# Designing an antibody against a FeoA-like domain

The starting design is an antibody Fv, a pair of heavy and light variable domains, set against a ferrous iron transporter FeoA-like domain-containing protein from Fusobacteriota. The target sequence may be just one domain of that protein.

Target sequence: MACPITFAESNKTLKIVKILGGDRAKSKLLDRGLRVGEYLSMSKGSCRGNIILKTKTSKYAVGFGLASKIIVDEV

Starting design: VH: QVQLVQSGAEMKKPGASVKVSCKASGYTSDLNAIHWVRQAPGQGLEWMGWIIIDYDVINYAQKFQDWVTMTRDTSINTAYMELRLRSDDTAVYYCARQDLPRPYSGLEDWGQGTLVTVSS VL: DIQMTQSPSFLSASVGDRVTITCRASQGISKALAWYQQKPGKAPKLLIYAASTLQRGVPSRFGGSGSGTEFTLTISSLQPEDFATYYCQQAYRLPLTFGPGTKVEIK

Co-folded model of the target and the binder:
């Protein structure tokens, strides 16, 4: 079932199915190659307000505010 | 000041449905999650699911997935929980708000609760 | 699903006592733990989130600690208005789950 990535299972393959919010949030994510249809995994590792996203090519630290706008499904 | 006001108590028979409303006011964020939590008489709290009102993003606890429907009407900032009732579904049904759905926060604001009594 | 347990289920205490309630998660949840107070006929009230952060308007006699699988709620000097049931809740993964509660009654 699709949910915010902040509640997804760590280290599982996930697919972005929806991005919430306005054009600024979508643009920030697109600059990192994060768009609907992309595959990634995540780690909750730290309680400092960030999650780590791992794509095919890169890793990114993303704050909970922006991360909560990424809706994913488990593949 | 955030307020969650729920519809009034209901008395129903097994097999009927109930639709509980939760009107939210006083918030400014677009990422409000409205959670539904029930409490049977003398029992603890049980999470049923949530809806992110402005985006219609919904997650159900697996136990309730075939029994409950969560909807919303953004024109009146109201969330709904509809449940097809069985005899053991007598409980107080709460709505509760979480600003920004994230792991390191809690359910900040609660409705007054709606008692649903199921009797044959 | 992450199972939550609490101890004790019930405790009897006097005004002025120090009260400690323990909550345990079936797997590591980091600091994603909240505490709620509930009085009869009332909705739960958020006391603490992120294991140790006091919600606005909550008296400073309430404190939380812990990480991973074991957490505590402490009331440093119990007041008459603190006789209630206390629930922990993990906020790490869906489905969100609550502990079974700890009832604090007057001795």

All structures and binding effects described here are inferred by computation, and none has been observed in an experiment. Residues are numbered sequentially along each chain, without a standard antibody scheme. Binder residues are labelled heavy or light.

The heavy chain supplies most of the starting interface. In CDR-H2, heavy Trp50 rests on target Pro4 and Phe7, while heavy Tyr55 and Val57 meet target Leu20. Heavy Tyr55 also hydrogen-bonds with target Lys18 and Gly21, and heavy Asn59 with the backbone of target Ala2. CDR-H3, from heavy Pro101 to Tyr104, lies across target Pro4, Thr6, Cys47 and Phe64, and heavy Leu31 in CDR-H1 touches target Lys69. In CDR-L3, light Tyr92 meets target Lys44 and light Leu94 meets target Phe7.

Each round makes one or more replacements in the template, meaning the best design so far, and is compared with it.

## Round 1

What does light p.Tyr92Trp do to binding?

Prediction: Affinity is predicted to rise, and this design becomes the template.

Like the tyrosine, light Trp92 lies against target Lys44 and holds it through a backbone hydrogen bond. Heavy Tyr104 also gains a hydrogen bond to the backbone of target Gly45. The partner at light 92 is unchanged, so the benefit may come from the broader indole ring covering more of the lysine's hydrocarbon stem.

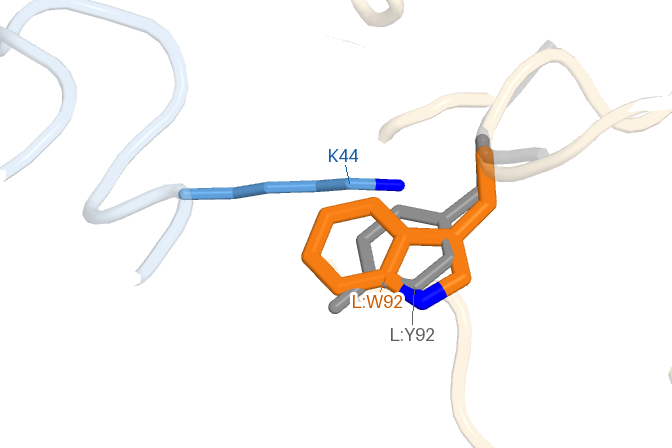
Light p.Tyr92Trp beside target Lys44, with the old side chain in gray, the new one in orange and target residues in blue. Here and below, any dashes link polar atoms that lie close in one sampled model; the text goes by what most predictions agree on, which may be fewer bonds.

## Round 2

How does the design respond to heavy p.Leu100Met?

Prediction: Predicted affinity holds about level, so the template stays.

Heavy Leu100, in CDR-H3, sits against Gly65 in a target helix. The more flexible methionine only grazes target Gly65 and Ser68, and heavy Tyr104 loses its hydrogen bond to target Gly45. Neither contact seems to contribute much.

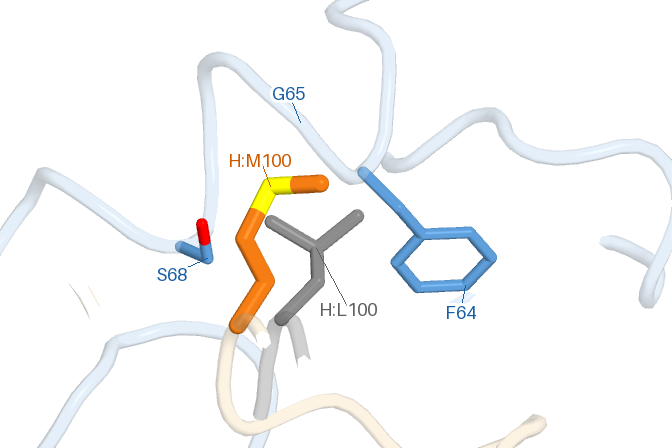
Heavy p.Leu100Met with target Phe64, Gly65 and Ser68.

## Round 3

What follows from heavy p.Tyr104Phe, which removes a hydroxyl group?

Prediction: The variant is expected to bind about as well as the template and is not kept.

The hydrogen bond to the target Gly45 backbone disappears, but the ring still lies on target Ser46, Cys47 and Phe64. This suggests that the hydroxyl is dispensable. A surface hydrogen bond often yields little, because both partners could otherwise bond with water.

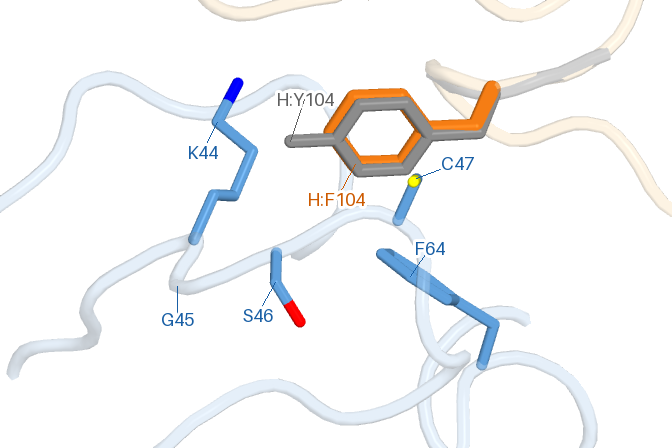
Heavy p.Tyr104Phe with target Lys44, Gly45, Ser46, Cys47 and Phe64.

## Round 4

What is the effect of heavy p.Tyr55Ile?

Prediction: Predicted affinity falls sharply, and the template is retained.

In the template, heavy Tyr55 covers target Leu20 and Gly21 and hydrogen-bonds to the Gly21 backbone. With isoleucine, the complex cannot be placed reliably, so there are no new contacts to interpret. Isoleucine branches right next to the backbone and may fit this part of CDR-H2 poorly, though that is conjecture.

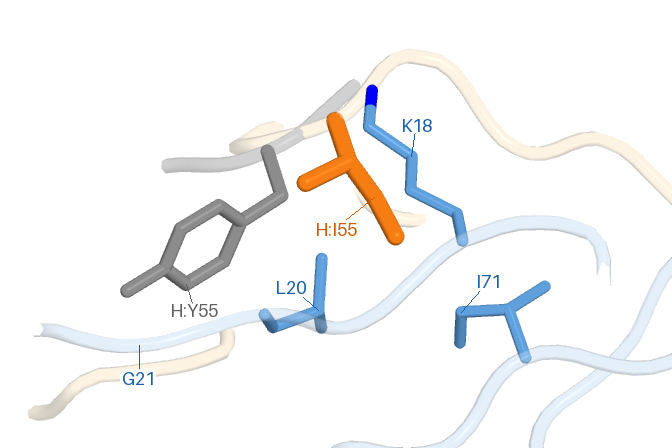
Heavy p.Tyr55Ile with target Lys18, Leu20, Gly21 and Ile71.

## Round 5

Where does heavy p.Leu100Tyr leave the design?

Prediction: There is no clear shift in predicted affinity, and the template is unchanged.

Tyrosine touches target Gly65 just as leucine does. Its ring and hydroxyl find no additional partner, which may be why the extra size brings nothing.

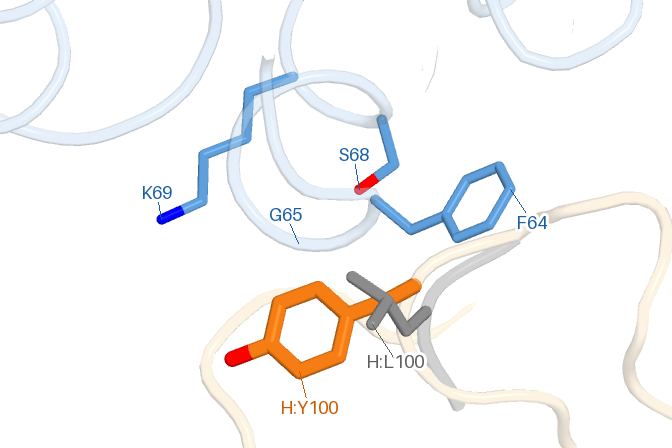
Heavy p.Leu100Tyr with target Phe64, Gly65, Ser68 and Lys69.

## Round 6

What happens with heavy p.Leu100Phe?

Prediction: This design is expected to be neither a stronger nor a weaker binder, and it is set aside.

The side chain moves from target Gly65 to Pro4 and Ser68, and heavy Leu31 reaches target Leu20. Meanwhile, heavy Tyr55 stops packing against target Gly21, heavy Val57 leaves target Leu20, and heavy Pro101 loses its backbone hydrogen bond to target Thr6. With leucine, methionine, tyrosine and phenylalanine all comparable, heavy 100 appears to accept a range of large, mostly nonpolar side chains.

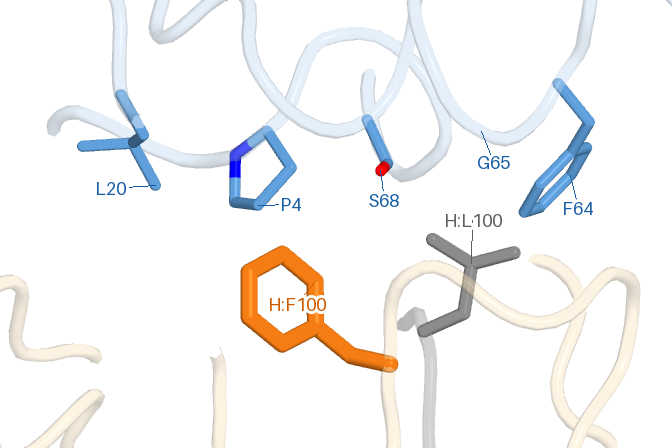
Heavy p.Leu100Phe with target Pro4, Leu20, Phe64, Gly65 and Ser68.

## Round 7

How does heavy p.Arg102Asn affect binding?

Prediction: A weaker binder is expected, so arginine stays.

Both residues touch target Phe64 from CDR-H3, and the contacts alone do not explain the drop. Arginine's long stem and flat, charged tip can lie favorably against an aromatic ring, which the short, neutral asparagine may do less well.

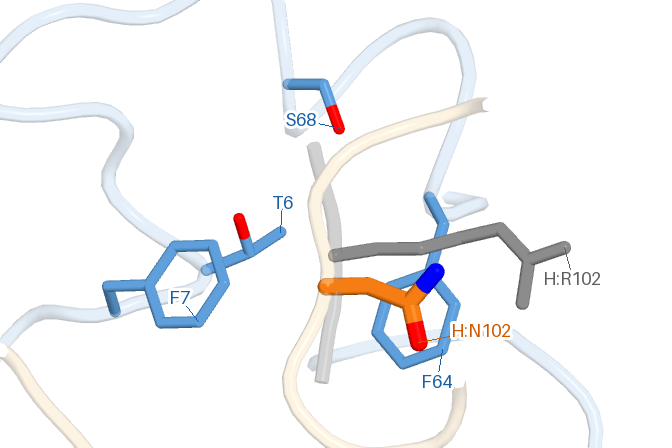
Heavy p.Arg102Asn with target Thr6, Phe7, Phe64 and Ser68.

## Round 8

What comes of heavy p.Tyr104Phe + light p.Leu94Phe?

Prediction: The pair is expected to make a much weaker binder, and neither replacement is kept.

Heavy Phe104 retains target Phe64 but loses Gly45, Ser46 and Cys47. Light Phe94 adds target Cys3 to the Phe7 contact that leucine makes. Heavy Trp50, however, comes off target Phe7, heavy Tyr55 off Gly21 and heavy Val57 off Leu20, although heavy Leu31 gains Leu20.

Heavy p.Tyr104Phe alone is neutral in round 3, which points to light Phe94, by itself or in this combination. Its ring may crowd the space around target Phe7 that it shares with heavy Trp50.

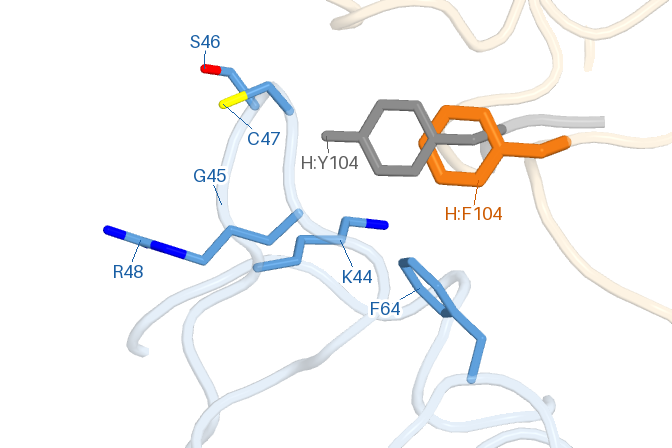
Heavy p.Tyr104Phe with target Lys44, Gly45, Ser46, Cys47, Arg48 and Phe64.

## Round 9

What does light p.Lys31Leu change?

Prediction: Predicted affinity is essentially the same, and the template stands.

This CDR-L1 position touches target Cys47 with either side chain. Lysine's stem and leucine both offer hydrocarbon surface, so a modest nonpolar contact may be all that is involved, with little role for the charge.

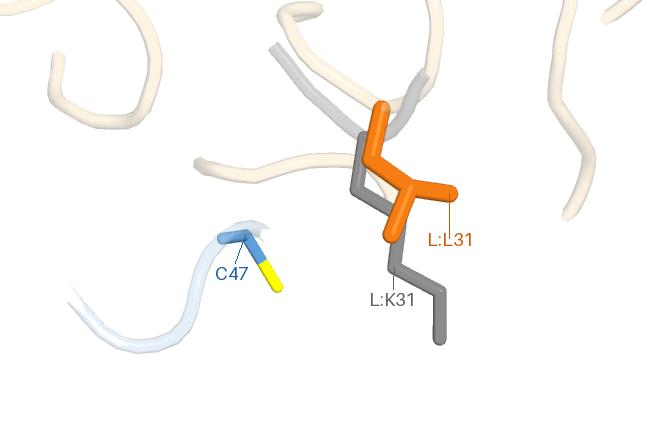
Light p.Lys31Leu beside target Cys47.

## Round 10

How does the design fare with heavy p.Leu31Ile + p.Val57Ala?

Prediction: Together they leave predicted affinity about where it was, and they are not carried forward.

Heavy Ile31 keeps target Lys69 and adds Leu20, while the small heavy Ala57 gives up Leu20 and has no lasting partner. Heavy Pro101 also loses its hydrogen bond to target Thr6, and heavy Arg102 leaves target Phe64. One replacement may compensate for the other at Leu20, but their effects cannot be separated.

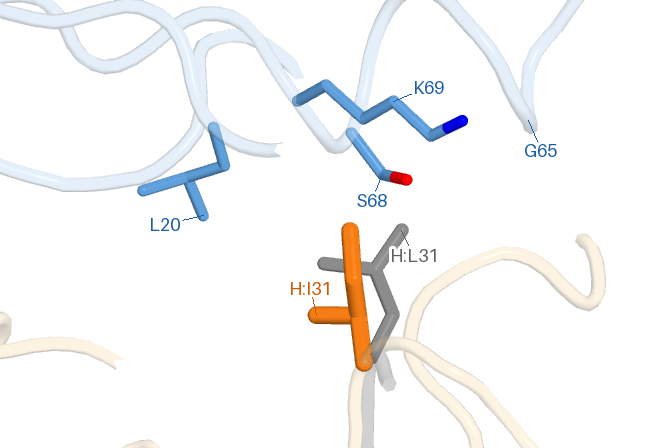
Heavy p.Leu31Ile with target Leu20, Gly65, Ser68 and Lys69.

## Round 11

What results from the charge reversal light p.Arg93Asp?

Prediction: Binding is expected to be about as strong as before, and arginine remains in the template.

Light Arg93 lies against target Glu9 and forms a salt bridge with it. Aspartate pairs with target Lys44 instead. With both charges available nearby, one salt bridge plausibly substitutes for the other.

Elsewhere, heavy Leu31 gains target Ser68, heavy Ile52 settles on target Pro4, and light Ser30 hydrogen-bonds to target Gly45. As in round 6, heavy Tyr55, Val57 and Pro101 lose contacts with target Gly21, Leu20 and Thr6, respectively.

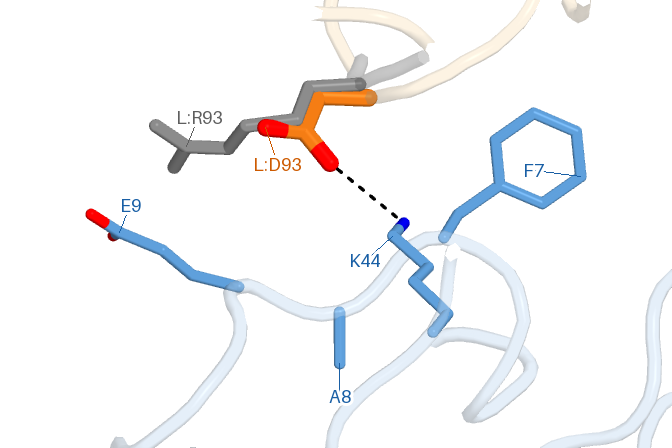
Light p.Arg93Asp with target Phe7, Ala8, Glu9 and Lys44.

## Round 12

What does heavy p.Ile52Tyr do at the interface?

Prediction: Predicted affinity rises substantially, making this the new template.

Heavy Ile52, in CDR-H2, only brushes target Pro4. Tyrosine reaches farther and packs against both Pro4 and Leu20. Aromatic rings pair well with proline and leucine, so the likely explanation is that it fills an underused nonpolar space between them.

Heavy Leu31 gains target Ser68, while light Trp92 touches target Gly45 and light Ser30 hydrogen-bonds to its backbone. The improvement comes despite heavy Tyr55, Pro101 and Arg102 losing contacts with target Gly21, Thr6 and Phe64, respectively.

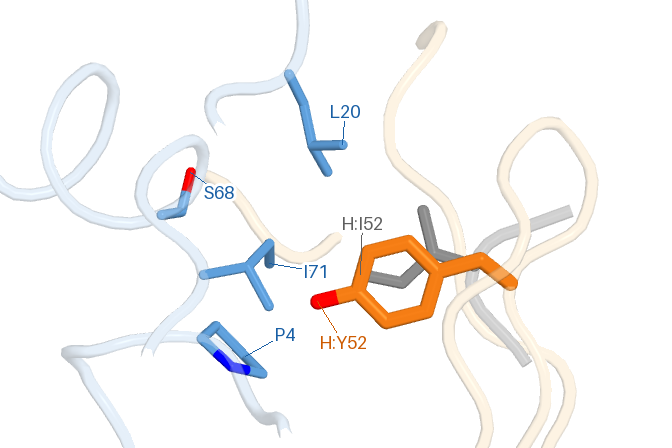
Heavy p.Ile52Tyr with target Pro4, Leu20, Ser68 and Ile71.

## Round 13

What is the consequence of heavy p.Ile58Pro?

Prediction: Affinity is predicted to fall, so the round 12 template continues.

Heavy Ile58 has only glancing contact with target Met1 and Ala2, and proline has none that persists. Next door, heavy Val57 loses target Ile71. Proline restricts the backbone and lacks an amide hydrogen, so it may distort this stretch of CDR-H2 and misplace its neighbor.

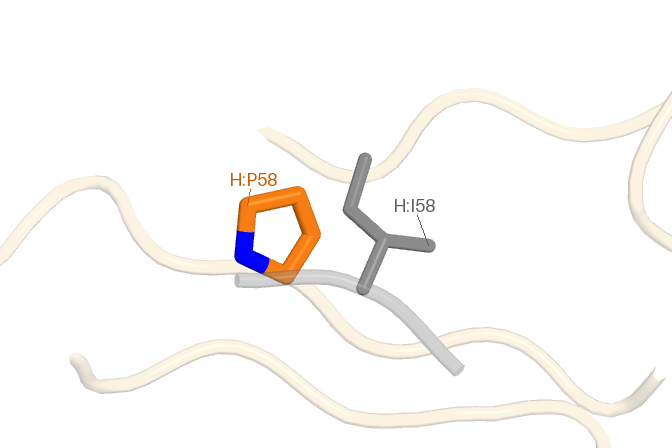
Heavy p.Ile58Pro, with no target residue near enough to be drawn.

## Round 14

How does heavy p.Tyr55Leu + p.Val57Phe compare with the template?

Prediction: A stronger binder is expected, and both replacements enter the template.

By this stage heavy Tyr55 touches only target Leu20, whereas leucine meets Leu20, Gly21 and Lys69. Heavy Phe57 extends valine's contact with target Ile71 to Pro4 and Leu20. Heavy Tyr52 gains a hydrogen bond to the backbone of target Ser68, and light Arg93 gains one to that of target Phe7. Heavy Pro101 picks up target Gly65, while heavy Leu31 leaves Ser68.

The pair seems to cover the nonpolar patch more fully, though neither replacement can be credited alone. It also shows that heavy 55 need not be aromatic. The contrast with isoleucine in round 4 could reflect leucine's different branching or the new neighbors at heavy 52 and 57.

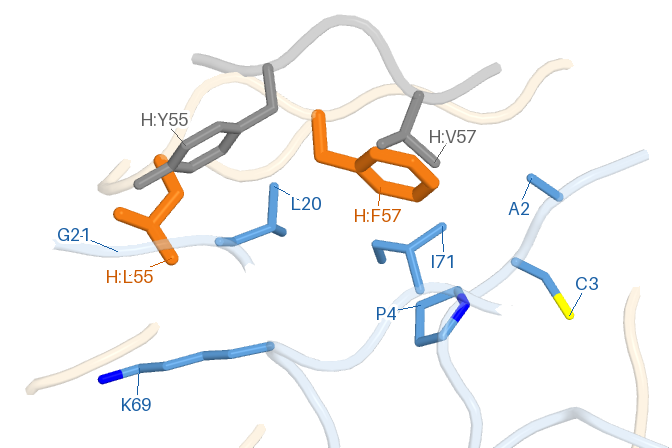
Heavy p.Tyr55Leu + p.Val57Phe with target Ala2, Cys3, Pro4, Leu20, Gly21, Lys69 and Ile71.

## Round 15

What happens to binding with heavy p.Leu31Arg?

Prediction: Predicted affinity drops steeply, and the template keeps leucine.

Heavy Leu31 lies against target Lys69, whereas arginine finds no stable contact. Heavy Leu55 also loses target Gly21, heavy Phe57 loses Pro4, and heavy Pro101 loses Gly65. A positive charge beside Lys69 may be repelled, loosening the nearby packing. This fits round 10, where uncharged isoleucine keeps the lysine contact.

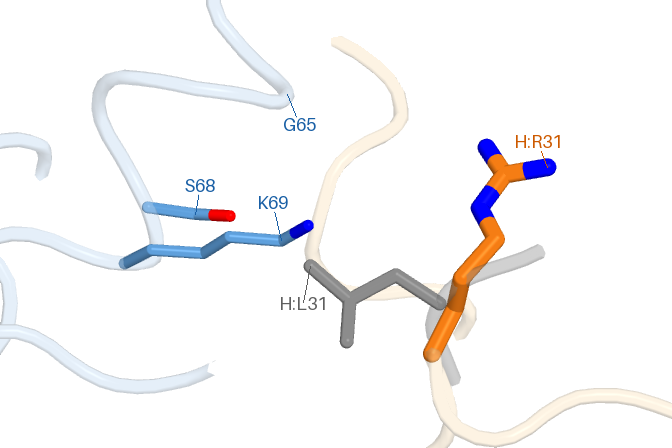
Heavy p.Leu31Arg with target Gly65, Ser68 and Lys69.

## The resulting design

The best design overall comes from round 14 and carries light p.Tyr92Trp + heavy p.Ile52Tyr + heavy p.Tyr55Leu + heavy p.Val57Phe. It is expected to be a much stronger binder than the starting design, and its interface is modelled with confidence.

Final design: VH: QVQLVQSGAEMKKPGASVKVSCKASGYTSDLNAIHWVRQAPGQGLEWMGWIYIDLDFINYAQKFQDWVTMTRDTSINTAYMELRLRSDDTAVYYCARQDLPRPYSGLEDWGQGTLVTVSS VL: DIQMTQSPSFLSASVGDRVTITCRASQGISKALAWYQQKPGKAPKLLIYAASTLQRGVPSRFGGSGSGTEFTLTISSLQPEDFATYYCQQAWRLPLTFGPGTKVEIK

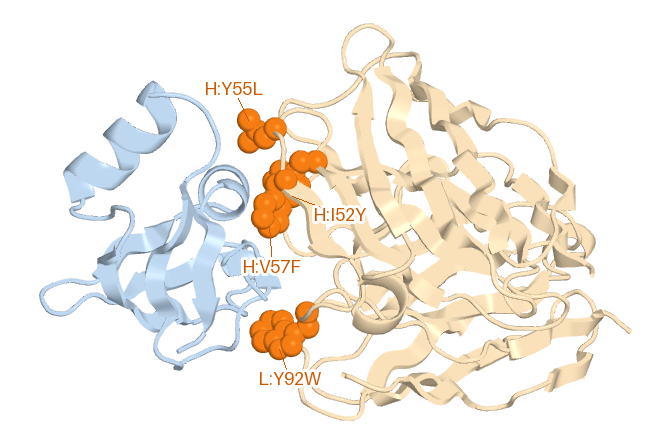
The whole final complex, with the target in pale blue, the binder in pale orange and the side chains that differ from the start as orange spheres.

## What this target wants from a binder

Above all, the predictions favor filling the nonpolar patch of target Pro4, Leu20 and Ile71 from CDR-H2. That means an aromatic side chain at heavy 52, where tyrosine gives the largest predicted gain, supported by the pair of heavy Leu55 and Phe57. Beside target Lys69, they favor an uncharged aliphatic residue at heavy 31.

Around target Phe7, the favored arrangement keeps heavy Trp50 with the moderately sized light Leu94 and Leu96. Near target Phe64, it keeps heavy Pro103, a ring at heavy 104, and arginine over asparagine at heavy 102. At target Lys44 and Gly45, the broad ring of light Trp92 is preferred. Light Arg93 ends up forming salt bridges with target Glu9 and Glu74, although aspartate is comparable in an earlier template. Heavy 100, light 31 and the hydroxyl of heavy Tyr104 appear to matter little among the variants tried.

The predictions argue against arginine at heavy 31, proline at heavy 58, isoleucine at heavy 55 in the original loop, and phenylalanine at light 94, at least alongside heavy Phe104.